# An antibody Fv against a DPANN hydrogenase maturation protease

Our target is a hydrogenase maturation protease from the DPANN group, possibly a single domain of it: MRILVFGNPLVPRDSIALQALPFLQERFPDIEFVEFDAVESLEKEGPEPIILDCVQGIPHCEIITDLARLERASRQVSMHDFDLRETLFLLHKMGLIKKTQIIAIPVQYGLEPAVQEVTELIQELLEQEKN

Our starting Fv, numbered sequentially along its heavy (H:) and light (L:) chains: VH: EVKLQESGPGLVAPSQSLSITCTVSGFSLTDAAVNWVRQPPGKGLEWLGMIRVGGRTKYNSALKSRLSISKDNSKSQVFLKMNSLQTDDTARYYCARGNIEDSGGGLSYWGQGTSVTVSS VL: DIELTQSPASLAVSLGQRATISCRASKSLSIQGSDDLFWYQQKPGQPPKLLIYLASKRASGVPDRFWGSGSGTDFTLNIHPVEEEDAATYYCQHYHAGLRTFGAGTKLEIK

Every structure here, and every gain, loss or tie, is estimated by computation rather than measured.

## CDR-H3 and CDR-L3 against the target's helices

We begin with H:G104F in CDR-H3 and L:L29A in CDR-L1, a mutant predicted to strengthen binding greatly. Residues without a prefix belong to the target. H:Gly104 only grazes Arg27 and Gln116, whereas the phenylalanine ring lies against Glu112, Val115 and Gln116, plausibly covering helix surface that glycine leaves bare. Light position 29 makes no lasting contact either way. Some light-chain contacts with Glu26 and Glu120 disappear. We cannot divide the credit, and both replacements enter the parent sequence, our running best.

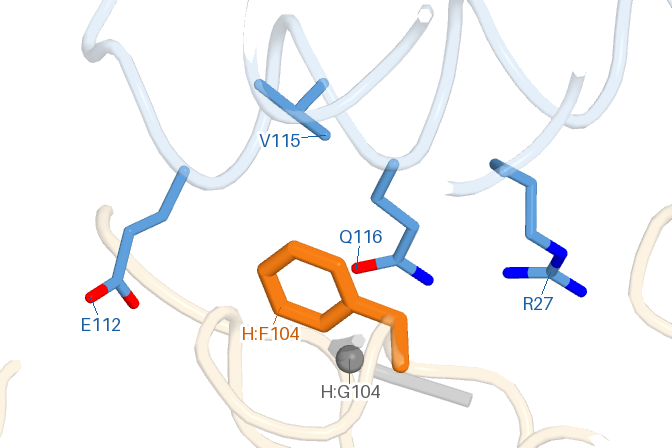
H:G104F with Arg27, Glu112, Val115 and Gln116, showing the old side chain in gray, the new in orange and the target's residues in blue. Only one of the repeated predictions is pictured each time, with dashes for its possible hydrogen bonds; the text counts only contacts that most of the models share.

Next come L:Y95D and L:G98H, both in CDR-L3, and the mutant scores far below the parent sequence. L:Tyr95 rests against Arg27 in the parent, while L:Gly98 just reaches Glu120. Aspartate might seem a natural partner for arginine, but it gives up the broad aromatic surface. The mutant cannot be placed reliably on the target, so we have no new contacts to inspect.

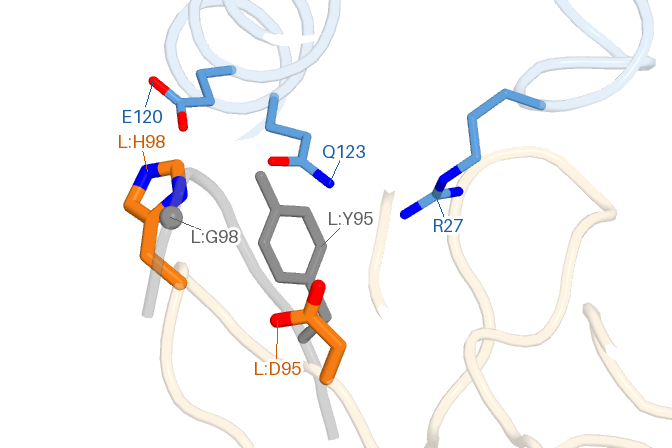
L:G98H and L:Y95D with the target's Arg27, Glu120 and Gln123.

Combining H:I100E and H:F104Y in CDR-H3 with L:Y95L makes the modelled interaction much weaker. In the parent, H:Ile100 nestles among Phe23, Leu111, Glu112 and Val115. Glutamate would bring a charge into that largely hydrophobic patch, next to another acid. That is a plausible cause, but H:Phe104 also gains a hydroxyl, L:Tyr95 loses its ring, and the binding geometry becomes uncertain.

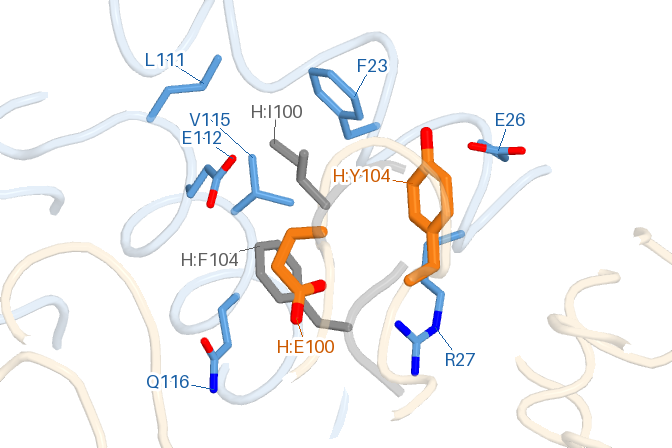
H:F104Y and H:I100E, laid onto the parent's pose, with the target's Phe23, Arg27, Leu111, Glu112, Val115 and Gln116.

Take H:R97W and H:S103D in CDR-H3, together with L:Y95A: the calculation strongly disfavors them. Tryptophan cannot reproduce the salt bridge from H:Arg97 to Glu112. Aspartate adds charge where H:Ser103 lies against Arg27 and forms a backbone hydrogen bond, and alanine removes the tyrosine ring beside that same arginine. With no dependable model of the complex, any of these could be responsible.

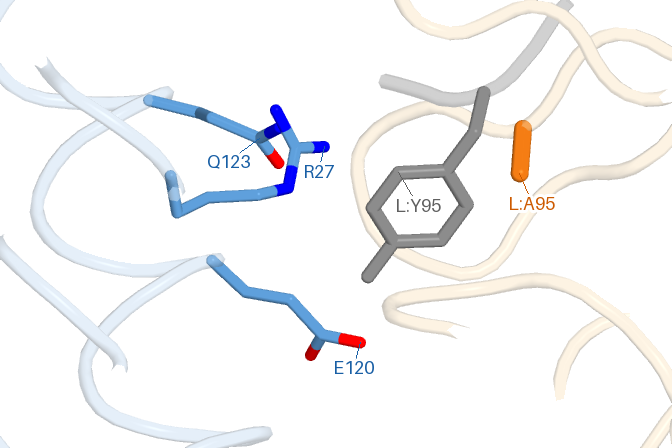
L:Y95A with the target's Arg27, Glu120 and Gln123.

The mutant carrying H:T30I in CDR-H1, H:I100A and L:A97T in CDR-L3 underperforms badly in silico. H:Thr30 only brushes Pro113, and L:Ala97 hydrogen-bonds to Gln123 through its backbone, which threonine could in principle do too. Alanine at heavy 100, though, would leave the patch around Phe23 underfilled. This is an inference, since the predicted arrangement is unreliable.

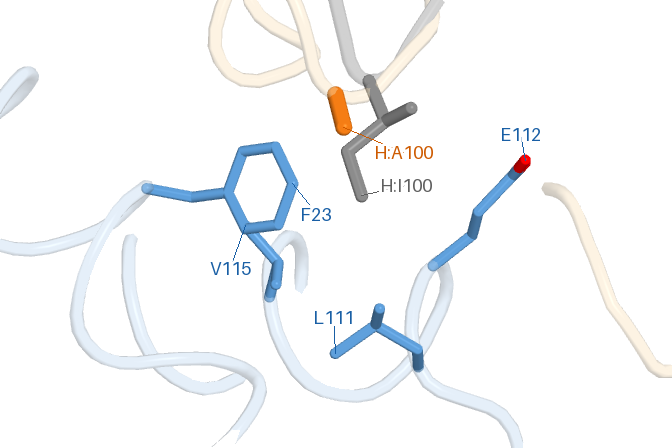
H:I100A with the target's Phe23, Leu111, Glu112 and Val115.

## The light chain along target residues 26 to 31

Now consider L:D36E in CDR-L1 and L:L54E in CDR-L2, which are predicted to weaken binding sharply. L:Asp36 forms a salt bridge with Arg27 and a hydrogen bond with Gln123, while L:Leu54 leans on Arg27. No trustworthy complex emerges. Lengthening the aspartate may spoil its reach to both partners, and the second glutamate trades nonpolar surface for charge near the target's acidic Glu26.

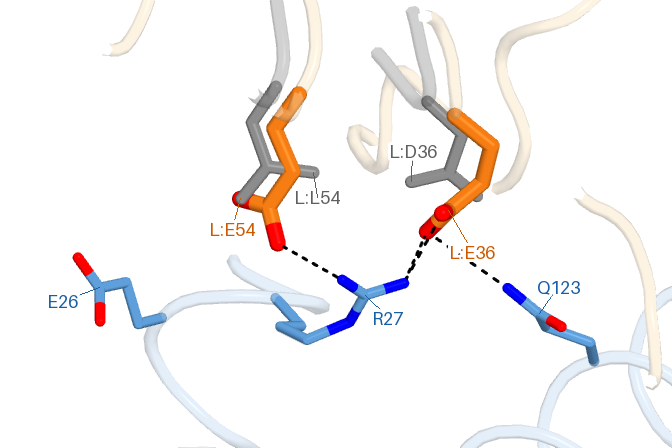
L:D36E and L:L54E with the target's Glu26, Arg27 and Gln123.

With H:F104G, L:Q32N in CDR-L1 and L:K57R in CDR-L2, the modelled interaction is essentially unchanged. Glycine surrenders the ring's helix contacts. L:Gln32 touches Phe28, Ile31 and Leu126 and shares a backbone-to-backbone hydrogen bond with Asp30; asparagine loses Ile31 but still bonds to the Asp30 backbone. L:Arg57 preserves the salt bridge to Glu26 and adds packing there, while H:Ser103 picks up Thr119. So H:Phe104 is dispensable in this combination, perhaps through compensation. We keep the parent sequence.

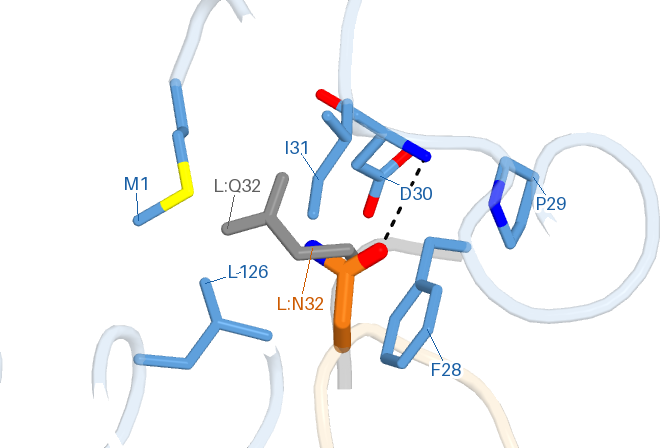
L:Q32N with the target's Phe28, Asp30, Ile31 and Leu126.

Pair L:Q32N with L:Y95L instead, and the mutant scores far below the parent. Its position on the target is unresolved. We have just seen asparagine tolerated, though in different company, so suspicion falls on losing the tyrosine against Arg27. Acidic, small and aliphatic substitutes for that ring have now all appeared in strongly disfavored mutants.

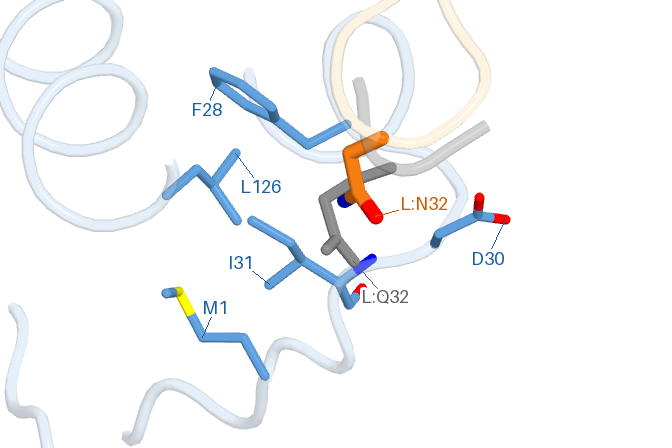
L:Q32N with the target's Phe28, Asp30, Ile31 and Leu126.

## CDR-H1, CDR-H2 and accompanying positions

For H:T30A, H:V53I in CDR-H2 and H:G105F in CDR-H3, the modelled interaction gets much weaker. H:Val53 sits against Pro113, whereas H:Thr30 and H:Gly105 merely skim Pro113 and Arg27, respectively. The larger side chains may crowd the interface, or the loop may need glycine's flexibility. The mutant's placement is too uncertain to tell.

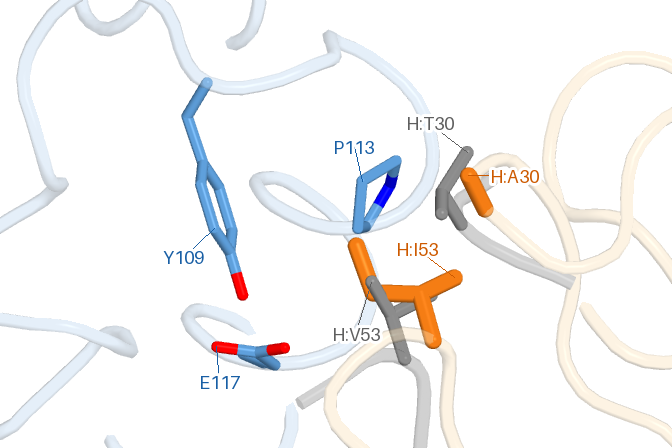
H:V53I and H:T30A with the target's Tyr109, Pro113 and Glu117.

The trio H:I100L, L:S34Y in CDR-L1 and L:A97N is heavily disfavored by the calculation, and no clear binding mode remains. Leucine keeps the hydrophobicity of H:Ile100 but branches differently. Tyrosine is far bulkier than L:Ser34, which touches Pro29 and hydrogen-bonds to the Arg27 backbone. Asparagine enlarges the residue whose backbone engages Gln123. Poor shape matching is plausible at any of these sites.

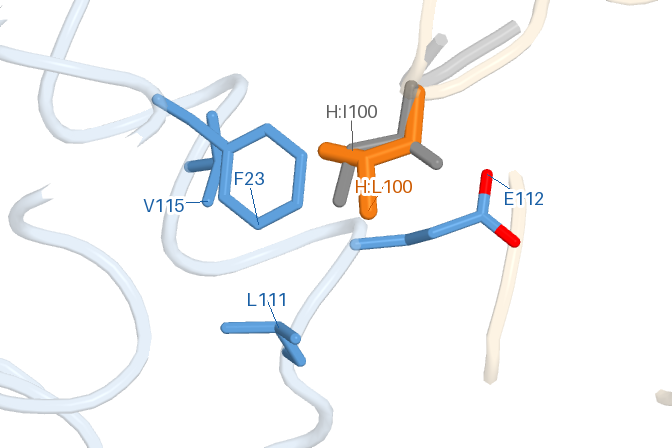
H:I100L with the target's Phe23, Leu111, Glu112 and Val115.

A large drop in predicted binding follows H:T30R with the framework replacement L:Y53F. The original residues make only glancing contact, H:Thr30 with Pro113 and L:Tyr53 with Glu26, yet the mutant cannot be positioned with confidence. The contacts do not explain this result.

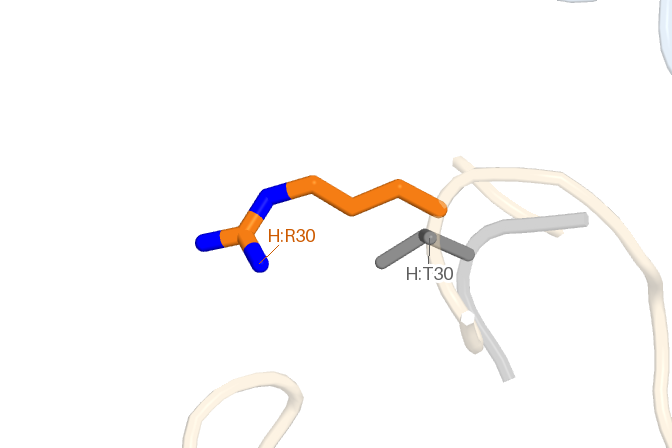
H:T30R, with no target residue near enough to be drawn.

Then we have H:D31M in CDR-H1, H:R56T in CDR-H2 and L:Q32Y, which together outperform the parent sequence in silico. Methionine, like the aspartate before it, hardly reaches Glu112 and Pro113, but removing a negative charge near Glu112 may ease repulsion. Threonine stays against His60 while giving up the arginine's hydrogen bond there and its salt bridge to Glu117. L:Tyr32 exchanges Phe28 for packing with Met1 and Asp30, retaining Ile31, Leu126 and the backbone bond. L:Ser34 also gains a hydrogen bond to Arg27. All three replacements go forward, their separate contributions unknown.

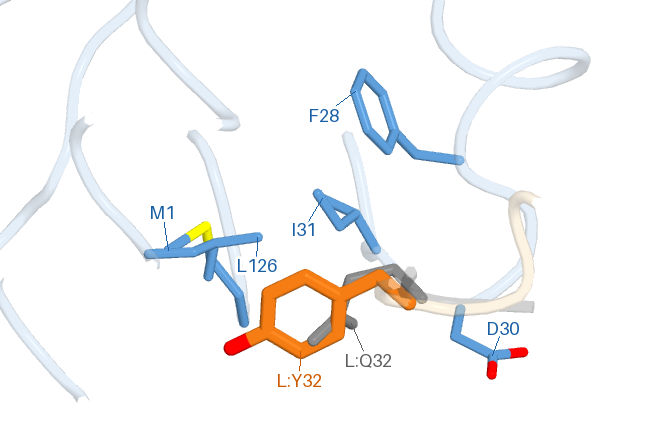
L:Q32Y with the target's Met1, Phe28, Asp30, Ile31 and Leu126.

## CDR-L1 at the Asp30 loop, with changes in other CDRs

L:G33D in CDR-L1 plus L:G98N is predicted to weaken binding severely. The backbone of L:Gly33 hydrogen-bonds to Asp30, so aspartate here could set like charges side by side. L:Gly98 scarcely meets Glu120, but losing either glycine might strain its loop. We have no reliable structure to check these ideas against.

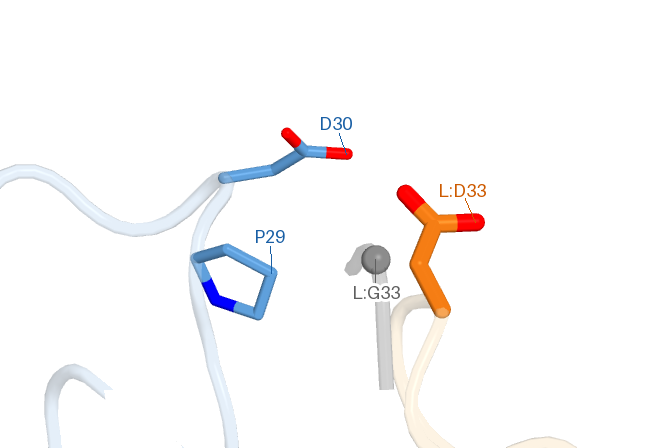
L:G33D with the target's Pro29 and Asp30.

With H:A32F in CDR-H1 and L:Y32A, the modelled interaction gets stronger. H:Phe32 presses against Glu112, which alanine only approached, and H:Met31 now meets Gly110. L:Ala32 lets go of Met1 and Leu126 but touches Phe28 and Ile31 and keeps the backbone bond to Asp30. L:Ile31 gains contact with Gln123, while hydrogen bonds from L:Ser34 to Arg27 and L:His96 to Glu127 are lost. Added heavy-chain packing may account for the gain, and light 32 apparently needs little bulk. This pair joins the parent sequence.

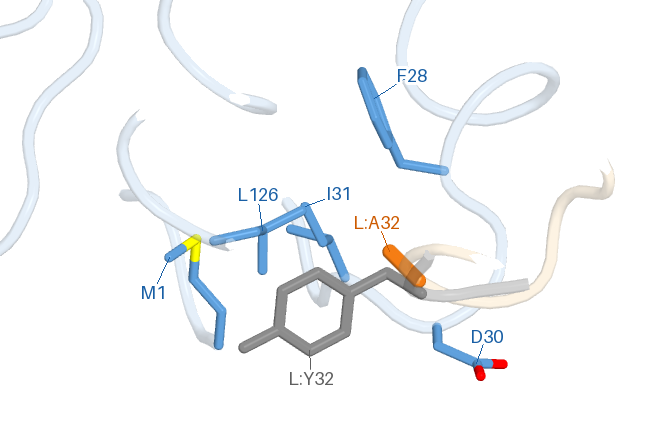
L:Y32A with the target's Met1, Phe28, Asp30, Ile31 and Leu126.

H:I100R with L:G33A underperforms by a wide margin in silico, leaving the pose in doubt. Arginine could conceivably pair with Glu112, but it is long and charged where isoleucine fits compactly against Phe23, Leu111 and Val115. Alanine, meanwhile, adds a methyl group at the backbone contact with Asp30.

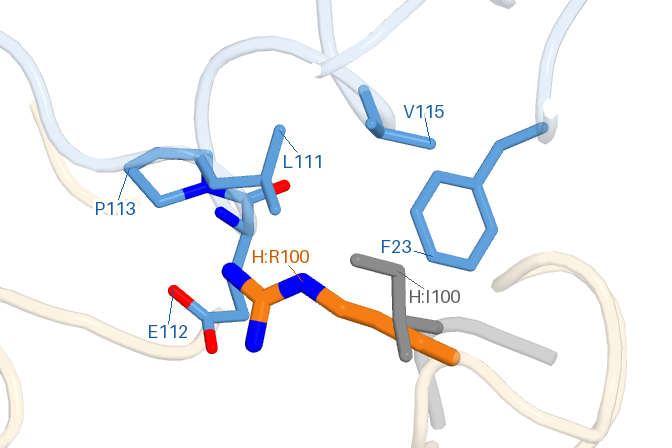
H:I100R, laid onto the parent's pose, with the target's Phe23, Leu111, Glu112 and Val115.

The calculation disfavors H:A33I in CDR-H1 combined with L:A32M. Where H:Ala33 barely reaches Gln116, isoleucine lies against it and forms a backbone hydrogen bond. L:Met32 contacts Met1, Asp30, Ile31 and Leu126, just as tyrosine did, and H:Lys58 gains a salt bridge to Glu120. However, H:Ile100 loses Glu112, H:Ser103 loses its packing with Arg27, and H:Met31 shifts away from Gly110. The new contacts may come at the expense of how CDR-H3 is seated.

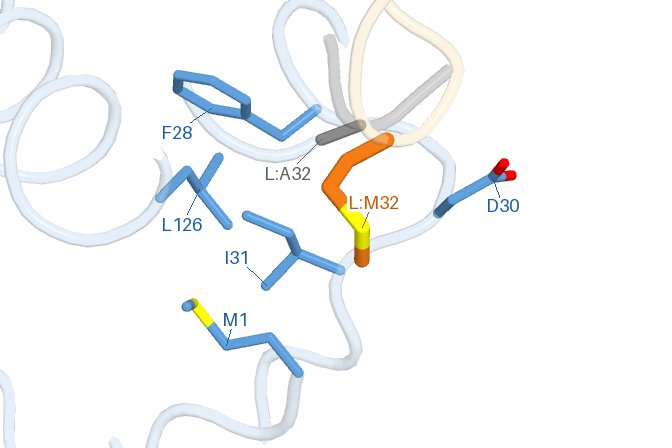
L:A32M with the target's Met1, Phe28, Asp30, Ile31 and Leu126.

H:D102S in CDR-H3 with L:G33A scores below the parent sequence. Serine loses the aspartate's faint contact with Arg27, and perhaps some electrostatic attraction. L:Ala33 touches Asp30 but no longer makes the backbone hydrogen bond. H:Phe104 gains Val115, while H:Ile100 loses Glu112, L:Ile31 loses Gln123 and L:Ala32 loses Phe28. Since a defined complex survives with L:Ala33 here, H:I100R looks the likelier cause of the earlier, larger drop.

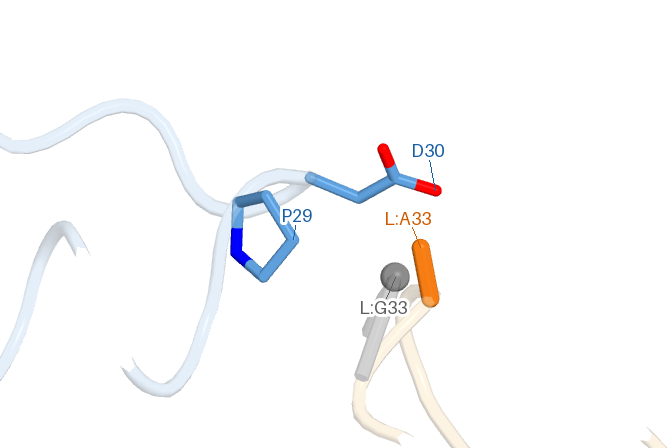
L:G33A with the target's Pro29 and Asp30.

## The whole interface

Our best design carries H:D31M, H:A32F, H:R56T, H:G104F, L:L29A and L:Q32A relative to the start. It far outperforms the starting Fv in silico, and its interface is predicted with confidence.

Here is its sequence: VH: EVKLQESGPGLVAPSQSLSITCTVSGFSLTMFAVNWVRQPPGKGLEWLGMIRVGGTTKYNSALKSRLSISKDNSKSQVFLKMNSLQTDDTARYYCARGNIEDSFGGLSYWGQGTSVTVSS VL: DIELTQSPASLAVSLGQRATISCRASKSASIAGSDDLFWYQQKPGQPPKLLIYLASKRASGVPDRFWGSGSGTDFTLNIHPVEEEDAATYYCQHYHAGLRTFGAGTKLEIK

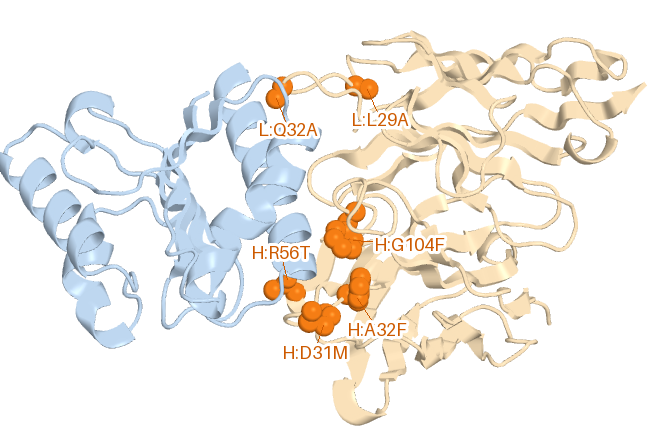
The final complex, with the target in pale blue, the binder in pale orange and side chains that differ from the start as orange spheres.

## What this target wants

Because replacements always came in groups, these preferences are inferences. On the heavy chain, the predictions favor H:Ile100 against Phe23, Leu111, Glu112 and Val115, with phenylalanines at 32 and 104 covering the helix around Glu112, although 104 can be glycine in some company. H:Val53 covers Pro113, and H:Arg52 supplies a positive charge for Glu120. Uncharged residues at 31 and 56 are compatible with a stronger predicted interaction.

On the light chain, they favor L:Asp36 bridging Arg27 and Gln123, nonpolar L:Leu54 against Arg27, and a basic residue at 57 for Glu26. L:Tyr95 stays aromatic, and in the final design it lies against Gln123 along with L:Ile31 and L:His96. The Asp30 loop is held through backbone hydrogen bonds, with alanine sufficient at 32 and glycine preferred at 33.

The predictions argue against charging, shrinking or reshaping H:Ile100, removing the ring of L:Tyr95, and adding acids near Glu26 or Asp30. They also favor leaving H:Thr30 and L:Gly98 alone despite their slight contacts, and avoiding extra bulk that comes at the cost of the CDR-H3 contacts.